The target is a DUF3168 domain-containing protein from Cupriavidus, and the sequence shown may be a single domain of it. The site lay on a group of β-strands, flanked by a short helix and loop on one side and an acidic loop on the other.

Target sequence: MTKASDIALALSARLAAIQVANGFNTDIGLKVFRGKRALDADVDVPCVVIVEGNDTVLEAAQAKANLSQRYQFEAHVTCDPDHPNDAAHLVIEDLKRAIFSGQNKYAAPLDGLVKNLNYKGRVIGAREDGIDVVFAGIHVDAVYPEDLTNP

Starting design, a helical minibinder of 93 residues: SEEERERRRLYREVLEVLEELAKYNPEVVDAIRARLEEMREGVTPKQLRVILKALRRALGAGPEIDFQIRKTHLVVQIIAKQVRKRQARERRQ

This is the structural model for those sequences.
């Protein structure tokens, strides 16, 4: 089991907490998918998809590296077709709160599994006439050390 | 008719843009093609313009191209459902 897989599981658990019953704006946490490429609009909405991107090497020496792993959190929620941006902003708030909550001067991100979680921006899907589902997401880089002889 | 000629033109154009997107996410592009075939006879020019606009946006999305393809797939599924519902109403009348 790799460090990157453990990080993805930890992020999935944080996303799963996104439920109205838990004080969030949306219920995208009821369906958290890792790398699902095709969604069924009838059964999979609302949901969030975790897309694991490339890593980059920040520093490396003697088979040890600091890596920056891209994670993309893609949310799909129903909306009022006349006001889709309202739903997009609410779900982006939920994503930010779920991923970054609990970070403070005494606690490293994800219970110390990573050195940093860096916010890298948001995407709001373009509005489409007559479409009652909106697309929104955030990008995050997870920075962590890895011993390449024992990953 | 003029509307039918425009519908066929838009449908062909949708398929052309979709072909350009296939290399970025072939599985989802194939799913979009299947939905387009299912609604080929019932989809309207207005609905095809929505799909075409979404596909062209995806093609220009750079690093977000895969995200936009997956979003477009949901749009196409919603439109296919609208077409099916309209056709069912028309058969009952």

All structures and outcomes were computed, with binding judged from predicted interfaces rather than measured.

The starting binder engaged mainly through helix 4. Its F67, L74 and I78 lay against target residues including V123, F135, L39 and V133, while its R57, R70, K71 and K81 paired with target carboxylates.

Bearing E27S+R57Y+Q77D, the binder was predicted to bind less strongly, and no reliable pose emerged. Binder E27 had only grazed the target, but R57 had formed a salt bridge with target E128, and Q77 had hydrogen-bonded to the backbone of target L39 and A41. Tyrosine lacks the charge and aspartate cannot donate such bonds, so either could have contributed.

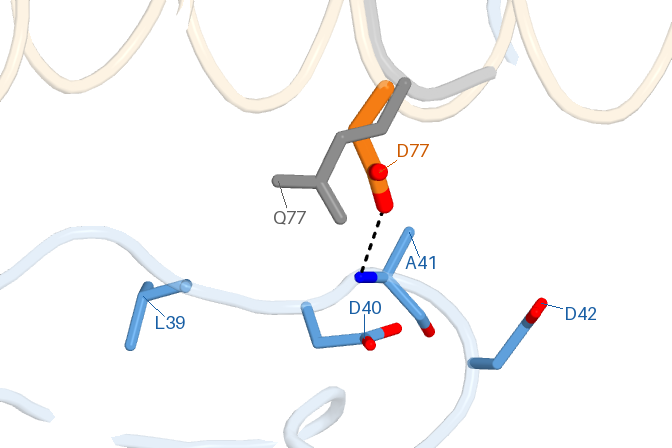
Binder Q77D beside target L39, D40, A41 and D42, with the old side chain gray, the new one orange and target residues blue. Each close-up shows one of several predicted models, with close polar atoms joined by dashes; the description keeps to bonds found in a majority of the models.

Variant V50T+A54V+I78F left predicted affinity about level. On helix 4, F78 kept target V133 and exchanged I131 for A41 and D132. On helix 3, V54 settled against target E128, which T50 only brushed. The added contacts brought no net benefit, and the starting design was kept.

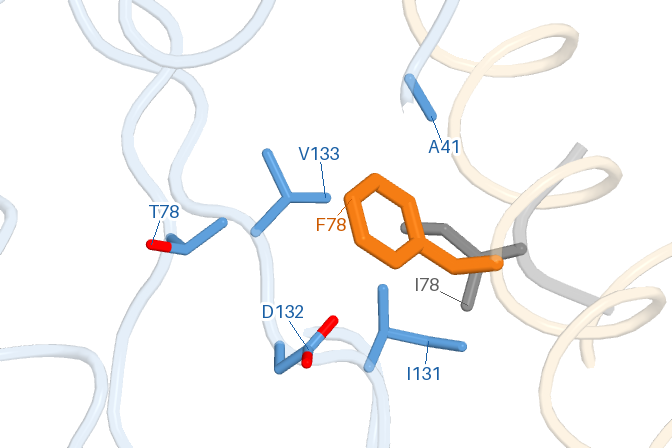
Binder I78F near target A41, I131, D132 and V133.

The computed effect of L74I+I78Y on binding was neutral. Binder I74 left target A41 for V133 and F135, while Y78 picked up A41 and retained I131 and V133. This largely nonpolar patch seemed to accept different shapes without rewarding them, and neither substitution was retained.

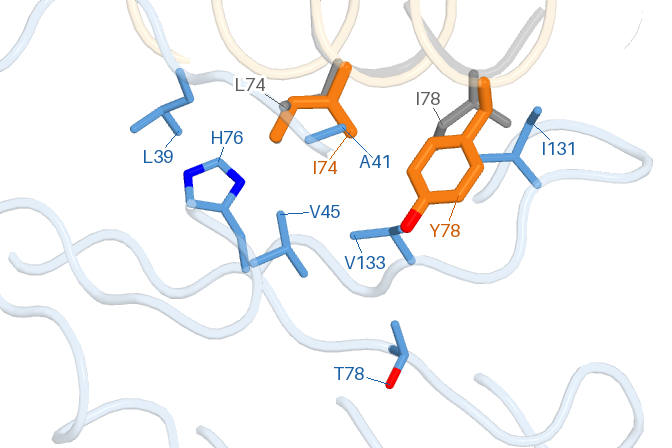
Binder L74I+I78Y among target L39, A41, H76, I131 and V133.

R57Q+L74K probably impaired binding, as predicted, and yielded no dependable model of the complex. Glutamine removed the charge facing target E128, and lysine put a charge where leucine had rested on target L39, A41 and H76. Their effects could not be separated.

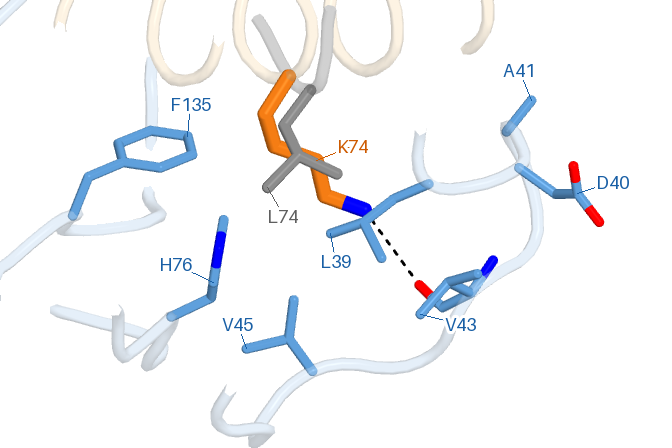
Binder L74K near target L39, A41, V45 and H76.

Under V28P+K71H, the modelled interface became stronger. On helix 2, P28 only skimmed target R37, where valine had contacted R37 and A38. On helix 4, H71 gave up lysine's salt bridge to target E128 and backbone bond to A126, lying instead against V134 and F135. Binder Q68 also reached target F135, and binder L74 reached V45. A compact ring may have fitted the strands better, although proline's share was unknown. This variant became the best design so far.

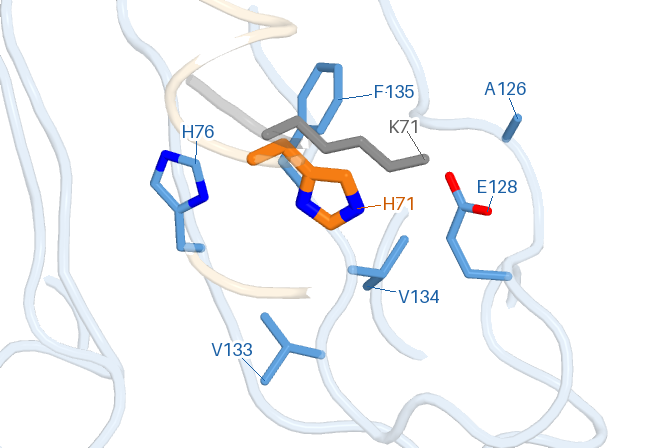
Binder K71H beside target A126, E128, V134 and F135.

Versus the best design so far, I78E+I79V was predicted to bind far worse, and its placement was uncertain. Both isoleucines of helix 4 had touched target I131, and I78 had also covered V133. Adding a charge while shortening the neighboring side chain may have weakened this nonpolar contact.

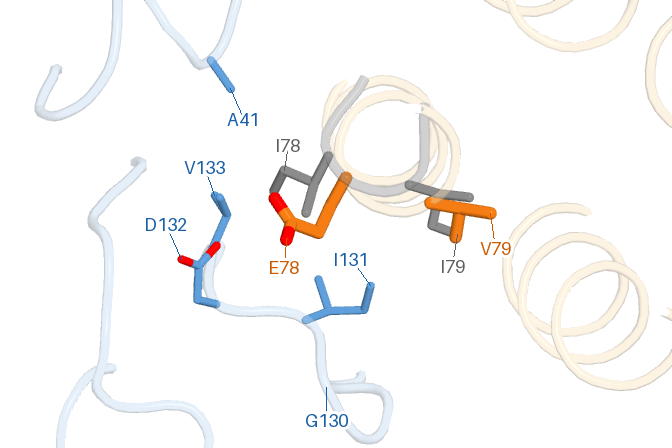
Binder I78E+I79V near target I131, D132 and V133.

With E64D+H71F, the binder was expected to bind less strongly. Binder D64, in the loop before helix 4, remained at the fringe near target V123 and H139. F71 kept target V134 and F135 and added H76 and V133. The broader contact did not explain the decline, and H71 stayed.

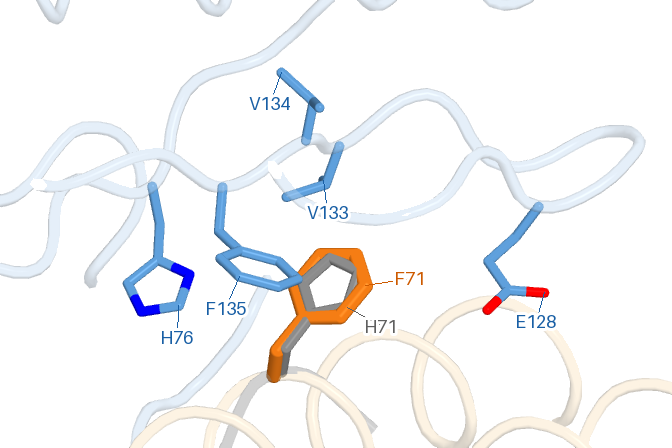
Binder H71F against target H76, V133, V134 and F135.

Variant L74R+Q77R suffered a large loss of predicted affinity and had no credible pose. It replaced both the leucine lying on target L39, A41, V45 and H76 and the glutamine bonded to the adjacent target backbone. Arginines one helical turn apart may have been too bulky together for that loop.

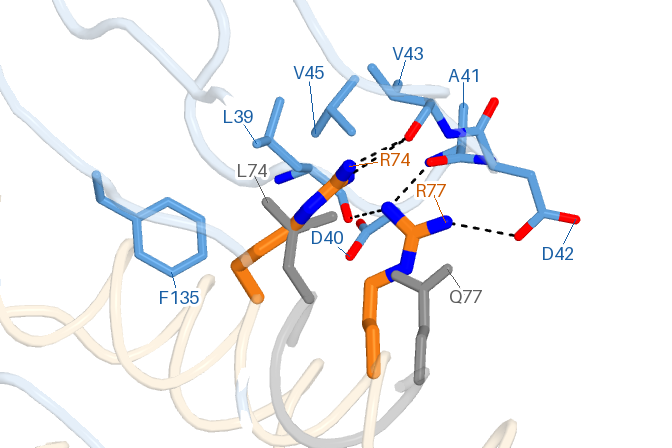
Binder L74R+Q77R beside target L39, D40, A41, D42 and V45.

The effect of A54H+R57K+F67A on predicted binding was negligible. On helix 3, K57 kept target A126 but lost the salt bridge to E128, which binder K53 now supplied while H54 rested alongside. On helix 4, A67 still touched target E74 and also met F135. Either the phenyl ring mattered little in this pose or other changes offset its removal. The variant was not carried forward.

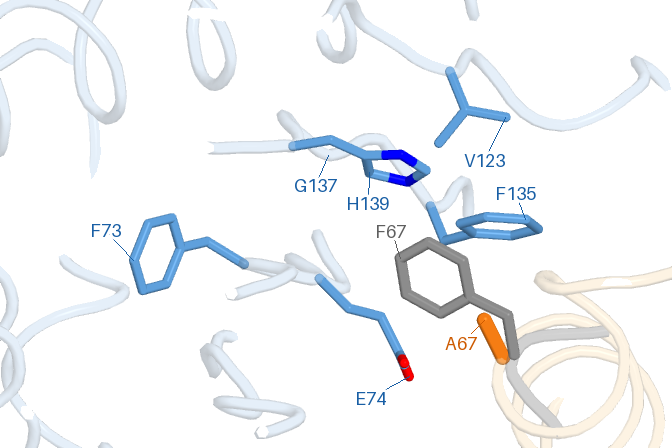
Binder F67A near target E74, V123 and F135.

For E64D+L74R+I78E, the prediction was a probable improvement. The binder shifted on the target, and its R74 traded leucine's contacts with target L39, A41 and V45 for hydrogen bonds to H76 and the V43 backbone, while also lying on V133. Binder E78 kept target I131 and V133 despite the nearby like charge of D132, and D64 made no lasting contact. Binder P28 and A31 now covered target L39, and binder F67 moved from target E74 to I124.

Each substitution had appeared in an unfavorable variant, so the combination evidently mattered. R74 and E78 sit one helical turn apart and may have balanced each other's charge. All three were carried forward.

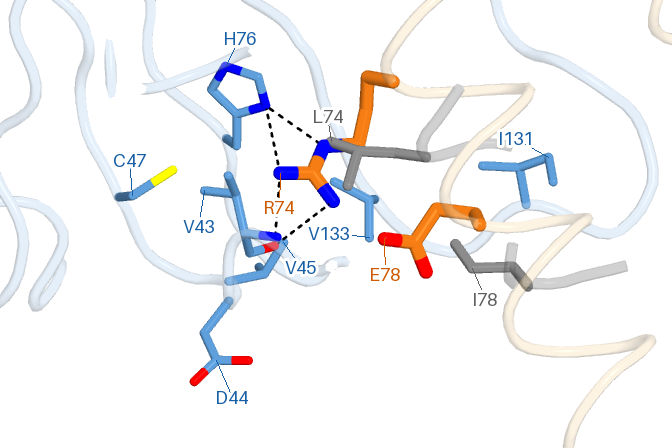
Binder L74R+I78E among target V43, V45, H76, I131 and V133.

Under V50I+F67M+R74L, the predicted interface became much weaker, and the pose moved again. Binder L74 regained its former nonpolar contacts but could not make arginine's hydrogen bonds. M67 lost target I124 and G125, I50 leaned on target E128, and helix 2 released target L39. The result was consistent with R74 anchoring the preferred pose, though it did not isolate that residue.

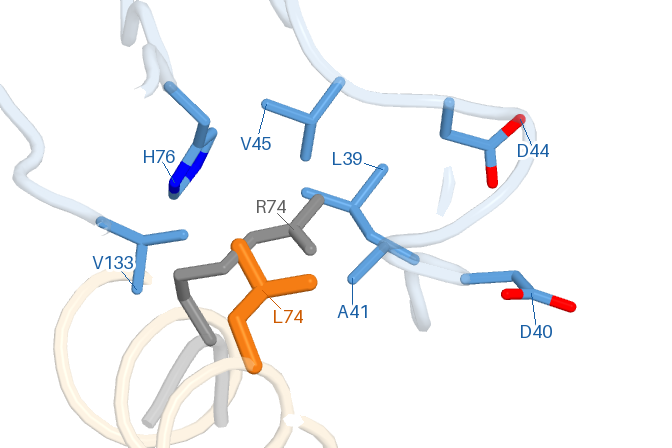
Binder R74L near target L39, A41, V45 and H76.

Relative to the best design so far, P28V+R35K bound worse in the model. Binder K35 formed a salt bridge with target D42 in place of arginine's hydrogen bond to the L39 backbone, and neither V28 nor A31 held L39. The new ion pair apparently did not repay helix 2 for losing that leucine.

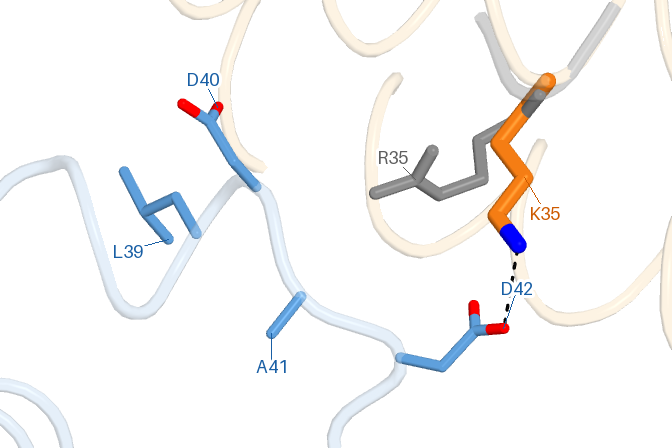
Binder R35K beside target L39, D40, A41 and D42.

Carrying F67Y+I79Y, the binder was predicted to bind far less strongly and could not be placed with confidence. Binder F67 had spanned target V123, I124, G125 and F135, and I79 had touched target I131. A hydroxyl at the first position or a bulky ring at the second may have fitted these nonpolar surfaces poorly.

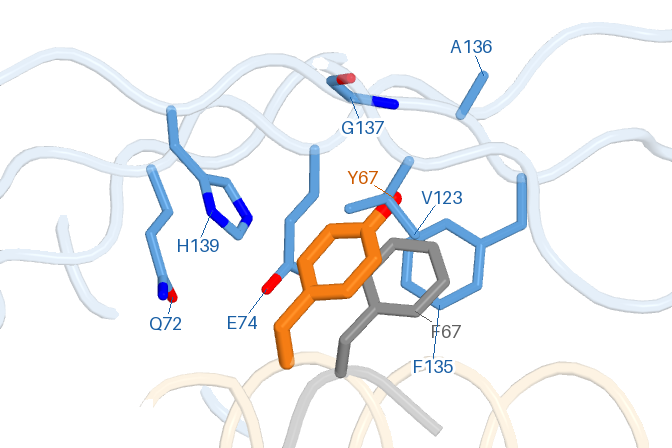
Binder F67Y near target E74, V123 and F135.

Variant Y11W+Q68N gained predicted affinity and became the best design so far. Neither position, on helices 1 and 4 respectively, touched the target consistently before or after. The contacts therefore offered no explanation, although an indirect effect on the binder's fold was possible.

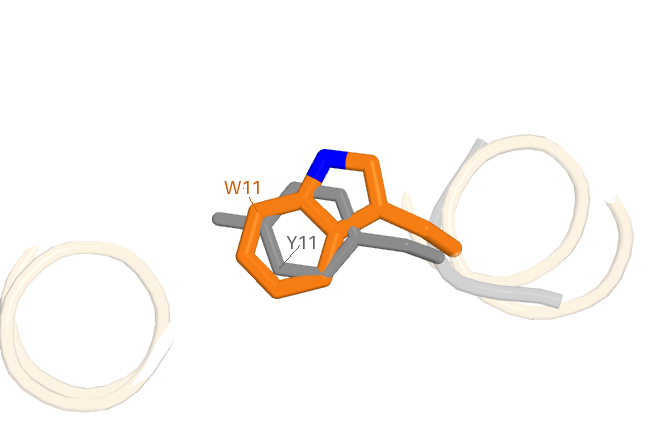
Binder Y11W, with no target residue close enough to be drawn.

The computed effect of R35Y+R70H was strongly detrimental. Binder R70 had lain on target V51, hydrogen-bonded to Q72 and formed a salt bridge with E74. The shorter, mostly uncharged H70 lost these and met target R37 and F135 instead. Binder Y35 bonded to the backbone of target A41 rather than L39, and binder A31 and H73 left L39. Either disruption could have accounted for the loss.

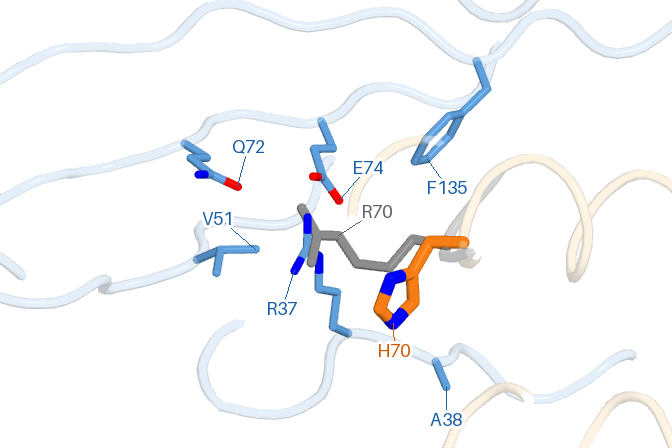
Binder R70H among target R37, V51, Q72, E74 and F135.

For R35Q+F67K, the model indicated a probable severe impairment and gave no trustworthy pose. Glutamine shortened the helix 2 side chain that had reached target L39 and A41, while lysine brought a charge to the nonpolar surface around target V123 and F135. Both changes plausibly contributed.

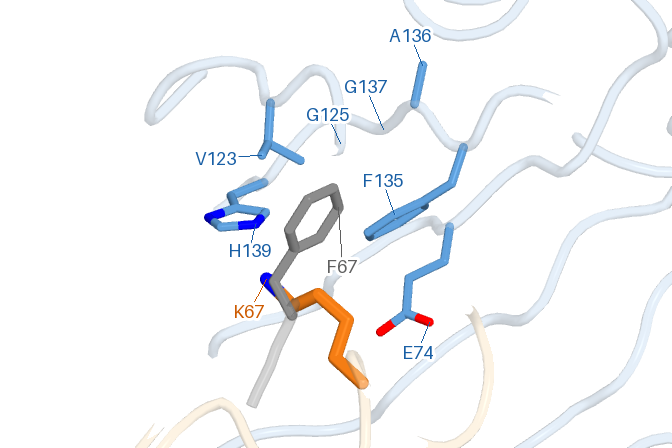
Binder F67K near target V123, G125 and F135.

Under Y24R+V75T, the predicted interface was neither appreciably stronger nor weaker. Binder position 24, on helix 1, had no regular target contact with either side chain. On helix 4, T75 kept target E128 but lost I131, suggesting that this contact of valine was dispensable. Neither substitution was kept.

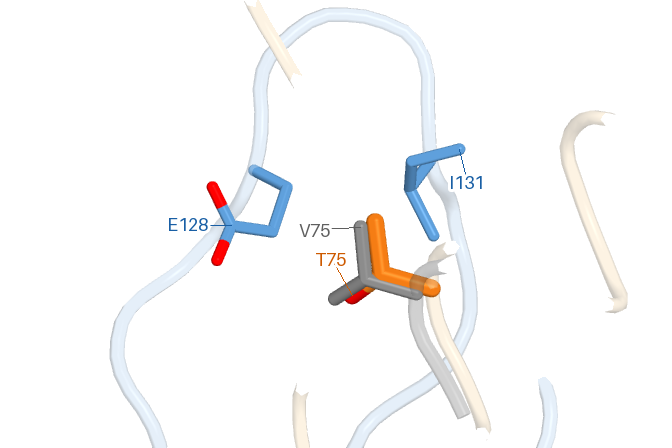
Binder V75T beside target E128 and I131.

The best design overall carried Y11W+V28P+E64D+Q68N+K71H+L74R+I78E. It was predicted to bind far better than the starting design, with a confidently modelled interface.

Final sequence: SEEERERRRLWREVLEVLEELAKYNPEPVDAIRARLEEMREGVTPKQLRVILKALRRALGAGPDIDFNIRHTHRVVQEIAKQVRKRQARERRQ

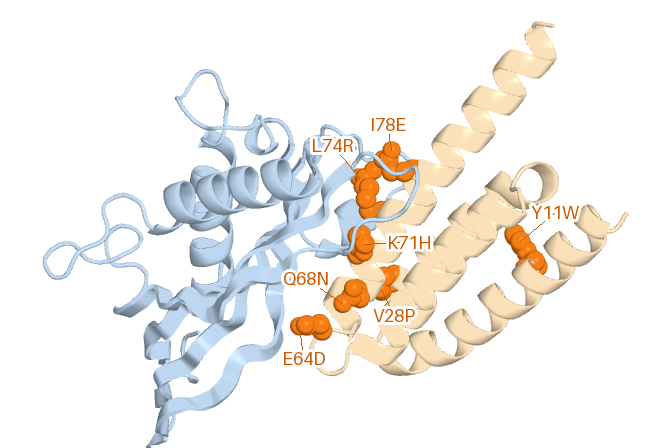
The final complex, with the target pale blue, the binder pale orange and side chains that differ from the start as orange spheres.

Although no substitution was tested alone, the predictions favored an interface carried by helix 4, mixing nonpolar packing with hydrogen bonds. The preferred binder residues were phenylalanine at 67 over target V123 and F135, arginine at 70 reaching target Q72 and E74, and histidine at 71 against target F135. Arginine at 74, bonding to target V43 and H76, was favored in combination with E78 and D64. Glutamine at 77 engaged the target's loop backbone, and isoleucine at 79 met target I131. From helix 2, P28, A31 and R35 held target L39, while helix 3 offered a positive charge to target E128.

The predictions disfavored variants with a charged residue at binder position 77, no basic residue at 57, or replacements for R35, R70 or I79. Once the pose had shifted, they also disfavored every variant that replaced F67. Charge at 74 or 78 fared poorly when introduced without its partner, and extra contacts alone did not reliably improve predicted binding.